# Substitutions in a minibinder against SsrA-binding protein

The target was SsrA-binding protein from Pseudomonadota, a partner of tmRNA in the rescue of stalled bacterial ribosomes.

Target sequence: MNITENRKAYHNYFIEDKYEAGISLQGWEVKAIKQNRVQLQESYIIIRNSEIFIVGMHISPLHTASKITDIDPKRNRKMLLKAKEINKLIGKVDQKGYSLVPLNLHFKNNLIKVEFALGKGKKSYDKRESLKNKEWNREKERLFKFSR

Its site combined strand residues Y13, Y44, I46 and R48, a stretch around D94 and K96, and a helix bearing W136, K140, L143 and F144. The starting design was a helical binder of 92 residues.

Starting sequence: SRLERLRIVVRLLIRRMMKFGVIGDDEAFDLRRMMRRVMEAHHRFHHHGHHHKEEFKDAVRELGQSLRHFLFQYGEPLDERLEDLMRDLMNQ

A model of the two together, with the target as the first chain:
């Protein structure tokens, strides 16, 4: 059963391989997600020290959580994958232009799961904005012309 | 050096993303911290032995993942030459 989707993912990325992981949540976060008080669209996935995290996922506390003093709606949350699976993802994400992209949160066997994908970003830009960035493009060309 | 080139380009990218409101102070702080981690990990790799190579690659990877995310929200893919620079650094 889907909880929420990252609709921007399919517009912004060529979605390739899909994966599923658990997510380490605090009790108040589980309650809030069950009430659909979660936003996935600003989130992304990093691998750090052979661990995998979802970053920028916002969970809004319920009124019943008002007594909890160390709430952080945007904390980094560890995703639950075996070490072998994480190591395989490192090799894939090291490929040029690839990212790990959250696709949705859903329930599976009464547990909250994250579906995510290996994705390659689609080129999507406003040409007027591109023209405004001539100075930036000039600075990039200067830096990359000098290979030594 | 390639590392110094990366540092300069990342600094310019952060300023540009802030200028256009793609990121705020918190995101800029996080990206600068990631770049500092890259610099520190490179130093350890260069001066304290080859076993720090995976730490360095890990730092570059995390920086790249975050840059791709924020630049794509801005409507641009990460520049191909910057991708190549990071890959070249990771494969030293």

Nothing was measured: all structures and outcomes here were computed predictions. Each trial made one substitution in the incumbent, the best design up to that point.

## Trial 1: F70H

Binder F70, on helix 3, packed against target Y44. Histidine was predicted to be harmless there, but was not kept. H70 only grazed the tyrosine, suggesting that close packing at this position was dispensable.

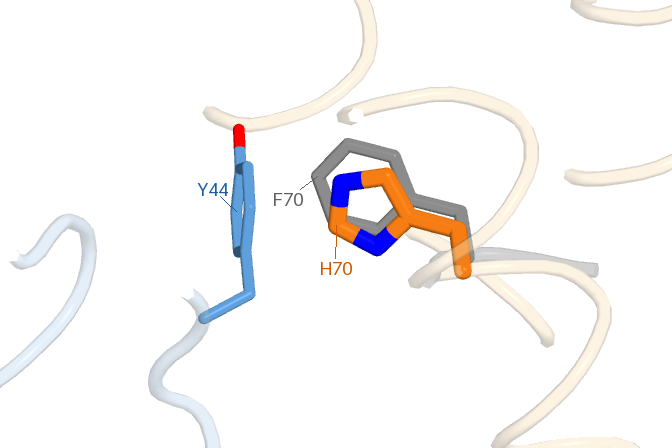
F70H beside target Y44, with the old side chain gray, the new one orange and target residues blue. Here and below, any dashes link polar atoms that lie close in one sampled model; some don't hold up in repeat predictions, and the text doesn't count them.

## Trial 2: F70L

The same binder phenylalanine, still against target Y44, next became leucine. The design ranked worse, and its placement on the target was uncertain. Since histidine had been tolerated, a flat ring may have mattered more than hydrophobicity.

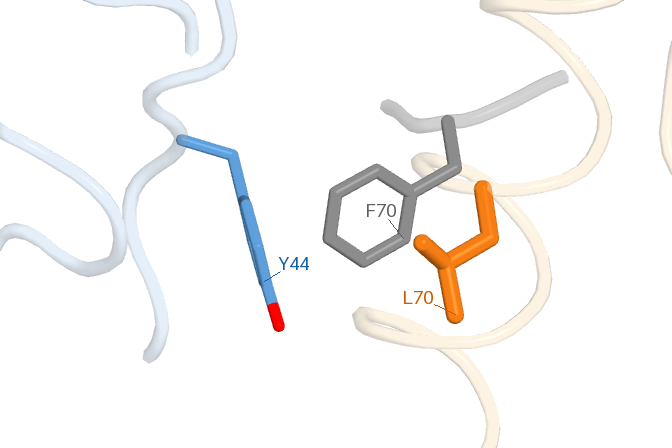
F70L with target Y44.

## Trial 3: R81I

On binder helix 4, R81 formed a salt bridge with target E141 and lay against F144. The change to isoleucine was predicted to be neutral and was dropped. I81 retained only the F144 contact, so the charge pair apparently contributed little.

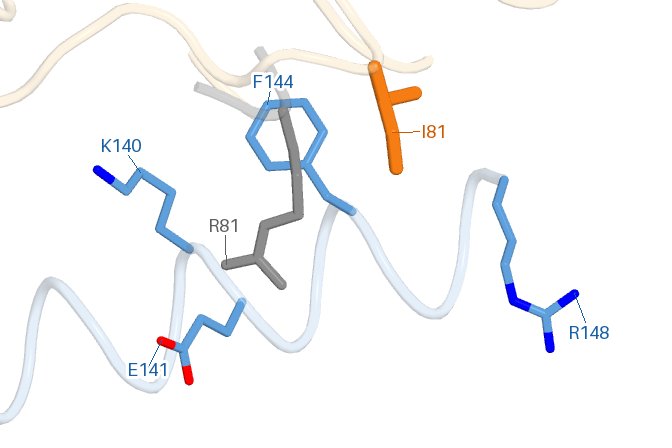
R81I with target K140, E141, F144 and R148.

## Trial 4: F72V

Binder F72, on helix 3, touched target N12, Y13, G121 and K122. With valine, predicted affinity rose, and this design became the incumbent. V72 gave up K122 but held the rest, while binder L12 gained contact with target L143. The smaller hydrophobic group may have let the binder settle more comfortably.

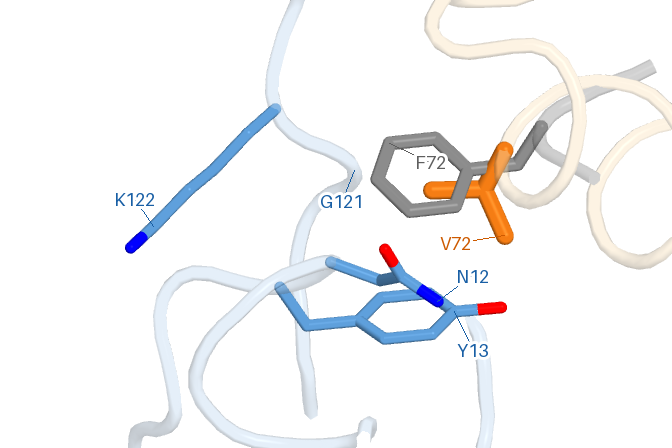
F72V with target N12, Y13, G121 and K122.

## Trial 5: D58E

Binder D58, earlier on helix 3, hydrogen-bonded to the backbone of target N49. Lengthening it to glutamate sent computed binding sharply down. E58 preserved the hydrogen bond and even added packing on N49, so the contacts did not explain the loss.

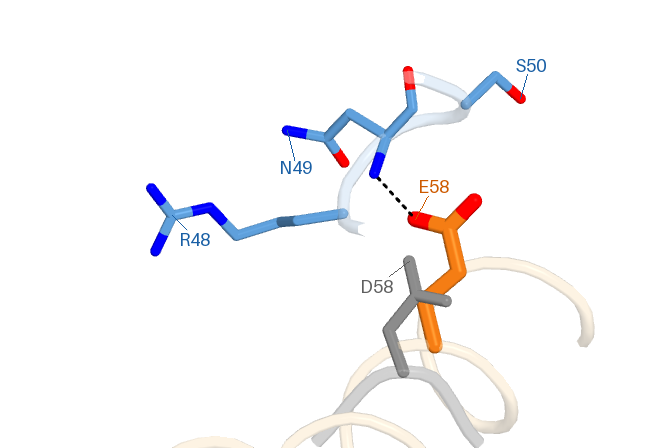
D58E with target R48, N49 and S50.

## Trial 6: H69D

Binder H69 rested on target Y44 and hydrogen-bonded to the backbone of E42. Aspartate was predicted to be strongly deleterious, leaving no reliable binding arrangement. Exchanging a ring for a short carboxylate probably sacrificed packing and brought negative charge near the acidic E42.

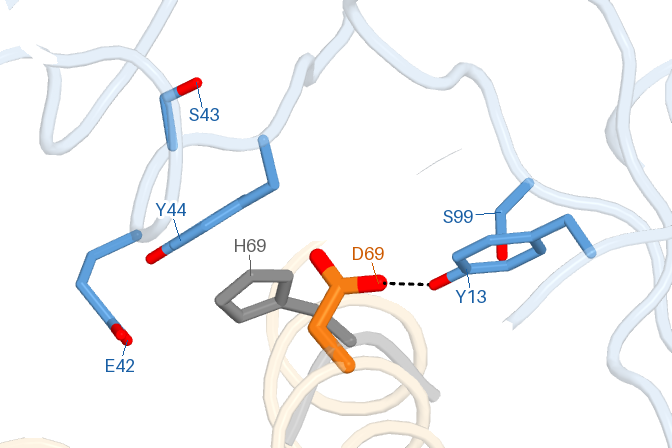
H69D with target Y13, E42, S43, Y44 and S99.

## Trial 7: S66V

Binder S66, a turn away on helix 3, both touched and hydrogen-bonded to target Y44. Valine ranked better and joined V72 in the incumbent. V66 packed on the tyrosine without a hydrogen bond, suggesting that nonpolar surface suited this spot better than a hydroxyl. Elsewhere, binder D58 gained packing on target R48, and binder K19 paired with target E135.

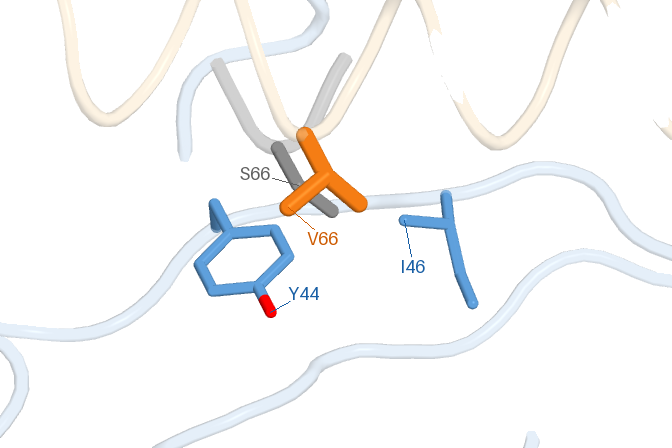
S66V with target Y44 and I46.

## Trial 8: E62V

Binder E62, also on helix 3, lay against target I46 and R48 and formed a salt bridge with the latter. Valine left predicted affinity about level and was not adopted. V62 merely packed on R48. New polar contacts elsewhere, including binder E76 with target K140, may have offset the missing bridge.

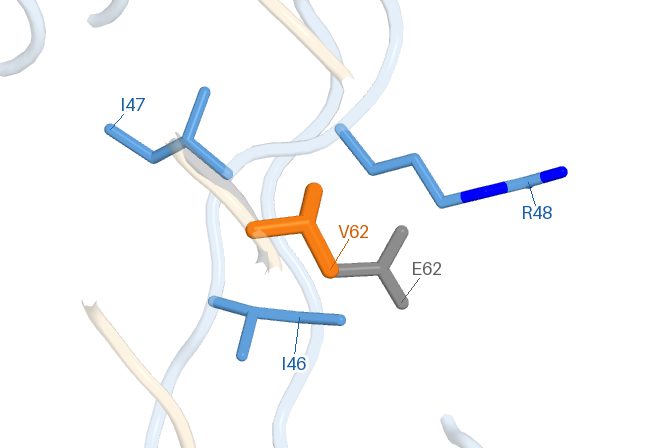
E62V with target I46, I47 and R48.

## Trial 9: E62D

Binder E62, with its contacts to target I46 and R48, was then shortened to aspartate. This ranked far worse. D62 still bridged to R48, but binder Q65 lost its packing on target I46 and its hydrogen bond to the I47 backbone. Given that valine was tolerated, the likely trouble was a charge held too near the helix, shifting its fit on the strand.

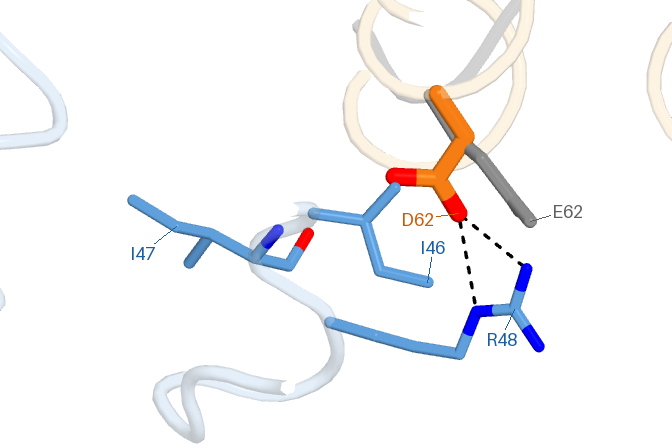
E62D with target I46, I47 and R48.

## Trial 10: E83Q

Binder E83, on helix 4, only brushed target G97. Glutamine was predicted to be harmful, although Q83 packed on target K96 and hydrogen-bonded to the G97 backbone. Removing negative charge beside a lysine may have cost more than those contacts returned.

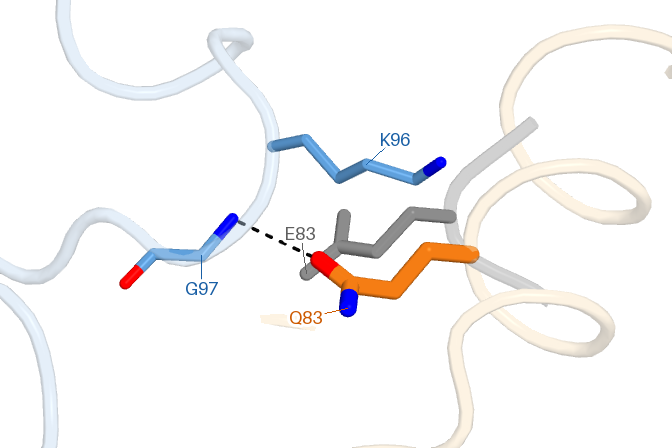
E83Q with target K96 and G97.

## Trial 11: L13E

On binder helix 1, L13 packed against target W136. Predicted affinity fell with glutamate. E13 traded the tryptophan for a salt bridge with target K140, probably poor compensation for losing hydrophobic cover of a large ring.

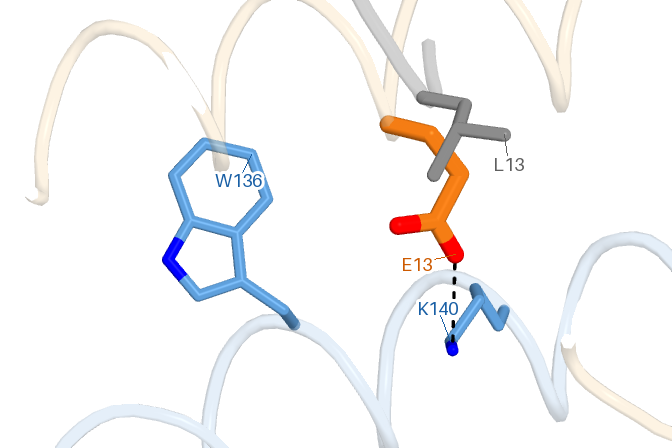
L13E with target W136 and K140.

## Trial 12: Y74H

Binder Y74, late in helix 3, made glancing contact with target E129 and N133. Computed binding hardly moved with histidine, and the incumbent stayed. H74 had no consistent partner, as expected of a peripheral position.

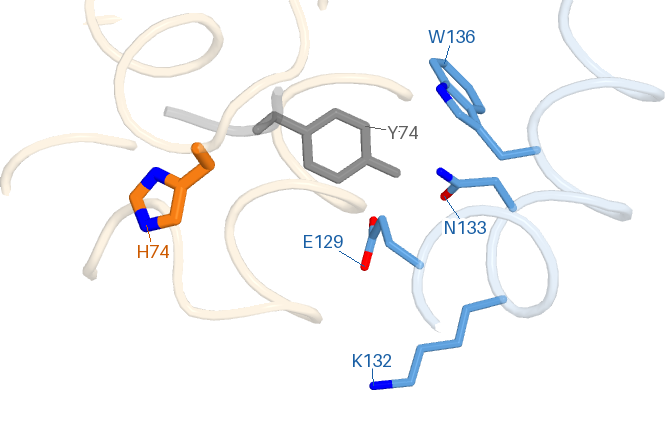
Y74H with target E129, K132, N133 and W136.

## Trial 13: R87M

Binder R87, on helix 4, skimmed target D94 and Q95. Methionine ranked about the same and was not retained. M87 remained loosely near D94, implying that the arginine's charge had done little.

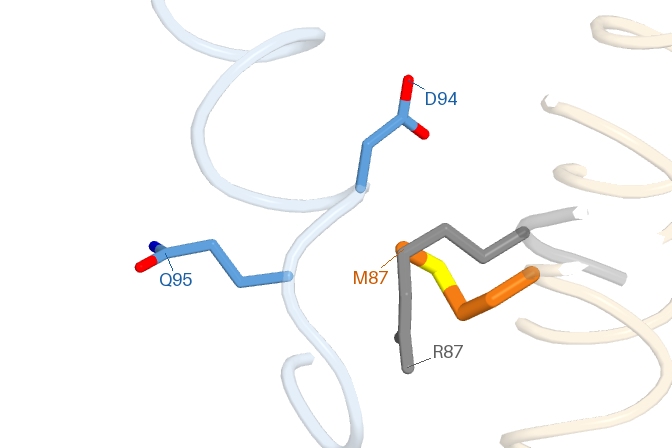
R87M with target D94 and Q95.

## Trial 14: F20H

Binder F20, on helix 1, leaned on target K132. Histidine was predicted to be neutral, so phenylalanine stayed. H20 touched target S130 instead; this polar edge seemed to accept either ring.

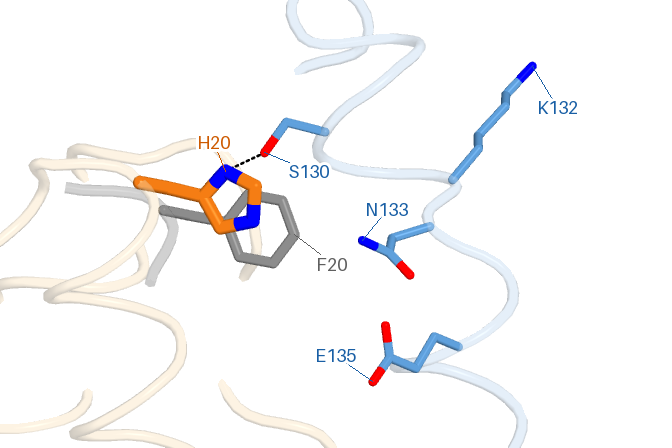
F20H with target S130, K132, N133 and E135.

## Trial 15: K57N

Binder K57, on helix 3, had no persistent contact with the target. Computed binding went down with asparagine. N57 had no partner either, leaving the contacts uninformative, though asparagine's weaker helix preference could have contributed.

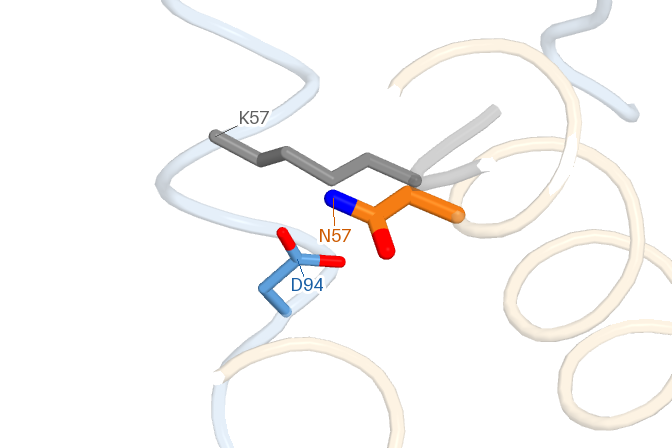
K57N with target D94.

## Trial 16: G64R

Binder G64, midway along helix 3, made no stable target contact. Arginine was predicted to be beneficial and entered the incumbent. R64 reached target D94 to form a salt bridge, while binder R68 gained hydrogen bonds to the target backbone at V93 and Q95. Replacing glycine may also have steadied the helix. The bridge from binder K19 to target E135 disappeared, suggesting it was dispensable.

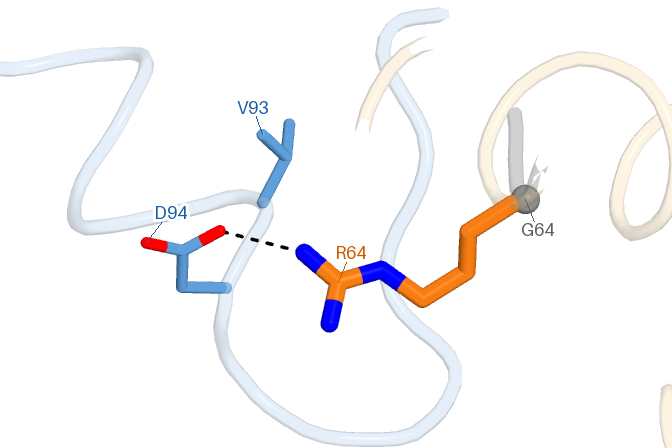
G64R with target V93 and D94.

## The final design

The best design carried G64R, S66V and F72V, all on helix 3. It ranked far better than the start, with a confidently predicted interface.

Final sequence: SRLERLRIVVRLLIRRMMKFGVIGDDEAFDLRRMMRRVMEAHHRFHHHGHHHKEEFKDAVRELRQVLRHFLVQYGEPLDERLEDLMRDLMNQ

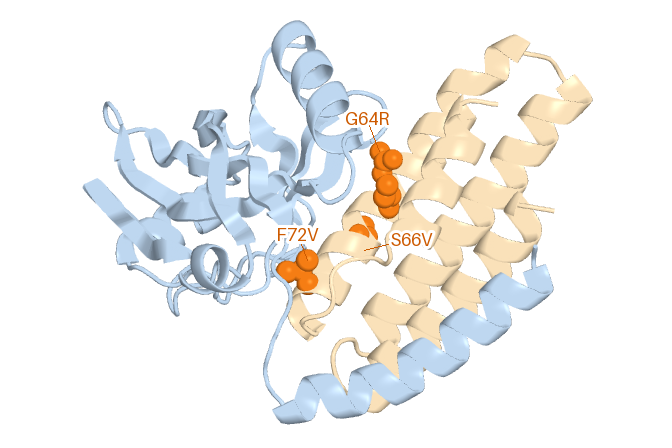
The final complex, with the target pale blue, the binder pale orange and the substituted side chains as orange spheres.

## What the predictions favor against this target

Binder helix 3 carried the center of the interface. Around target Y44, the predictions favored valine at binder position 66, histidine at 69 and a ring at 70. Beside target Y13 and G121, they preferred valine to phenylalanine at binder position 72.

Polar contacts flanked this patch. Binder R61 and R64 paired with target D94, while binder Q65 and R68 hydrogen-bonded to target backbone, though only position 64 among these was varied. Near target R48 and N49, length appeared critical: aspartate suited binder position 58, and glutamate or valine suited 62. On either side, the predictions favored hydrophobic binder L13 against target W136 and acidic binder E83 near target K96.

In the binder, they argued most strongly against aspartate at 62 or 69 and glutamate at 58, and also against leucine at 70, glutamate at 13, glutamine at 83 and asparagine at 57. Positions 20, 74, 81 and 87 tolerated the substitutions tried. An added salt bridge or hydrogen bond did not by itself ensure better predicted binding, particularly when packing was given up for it.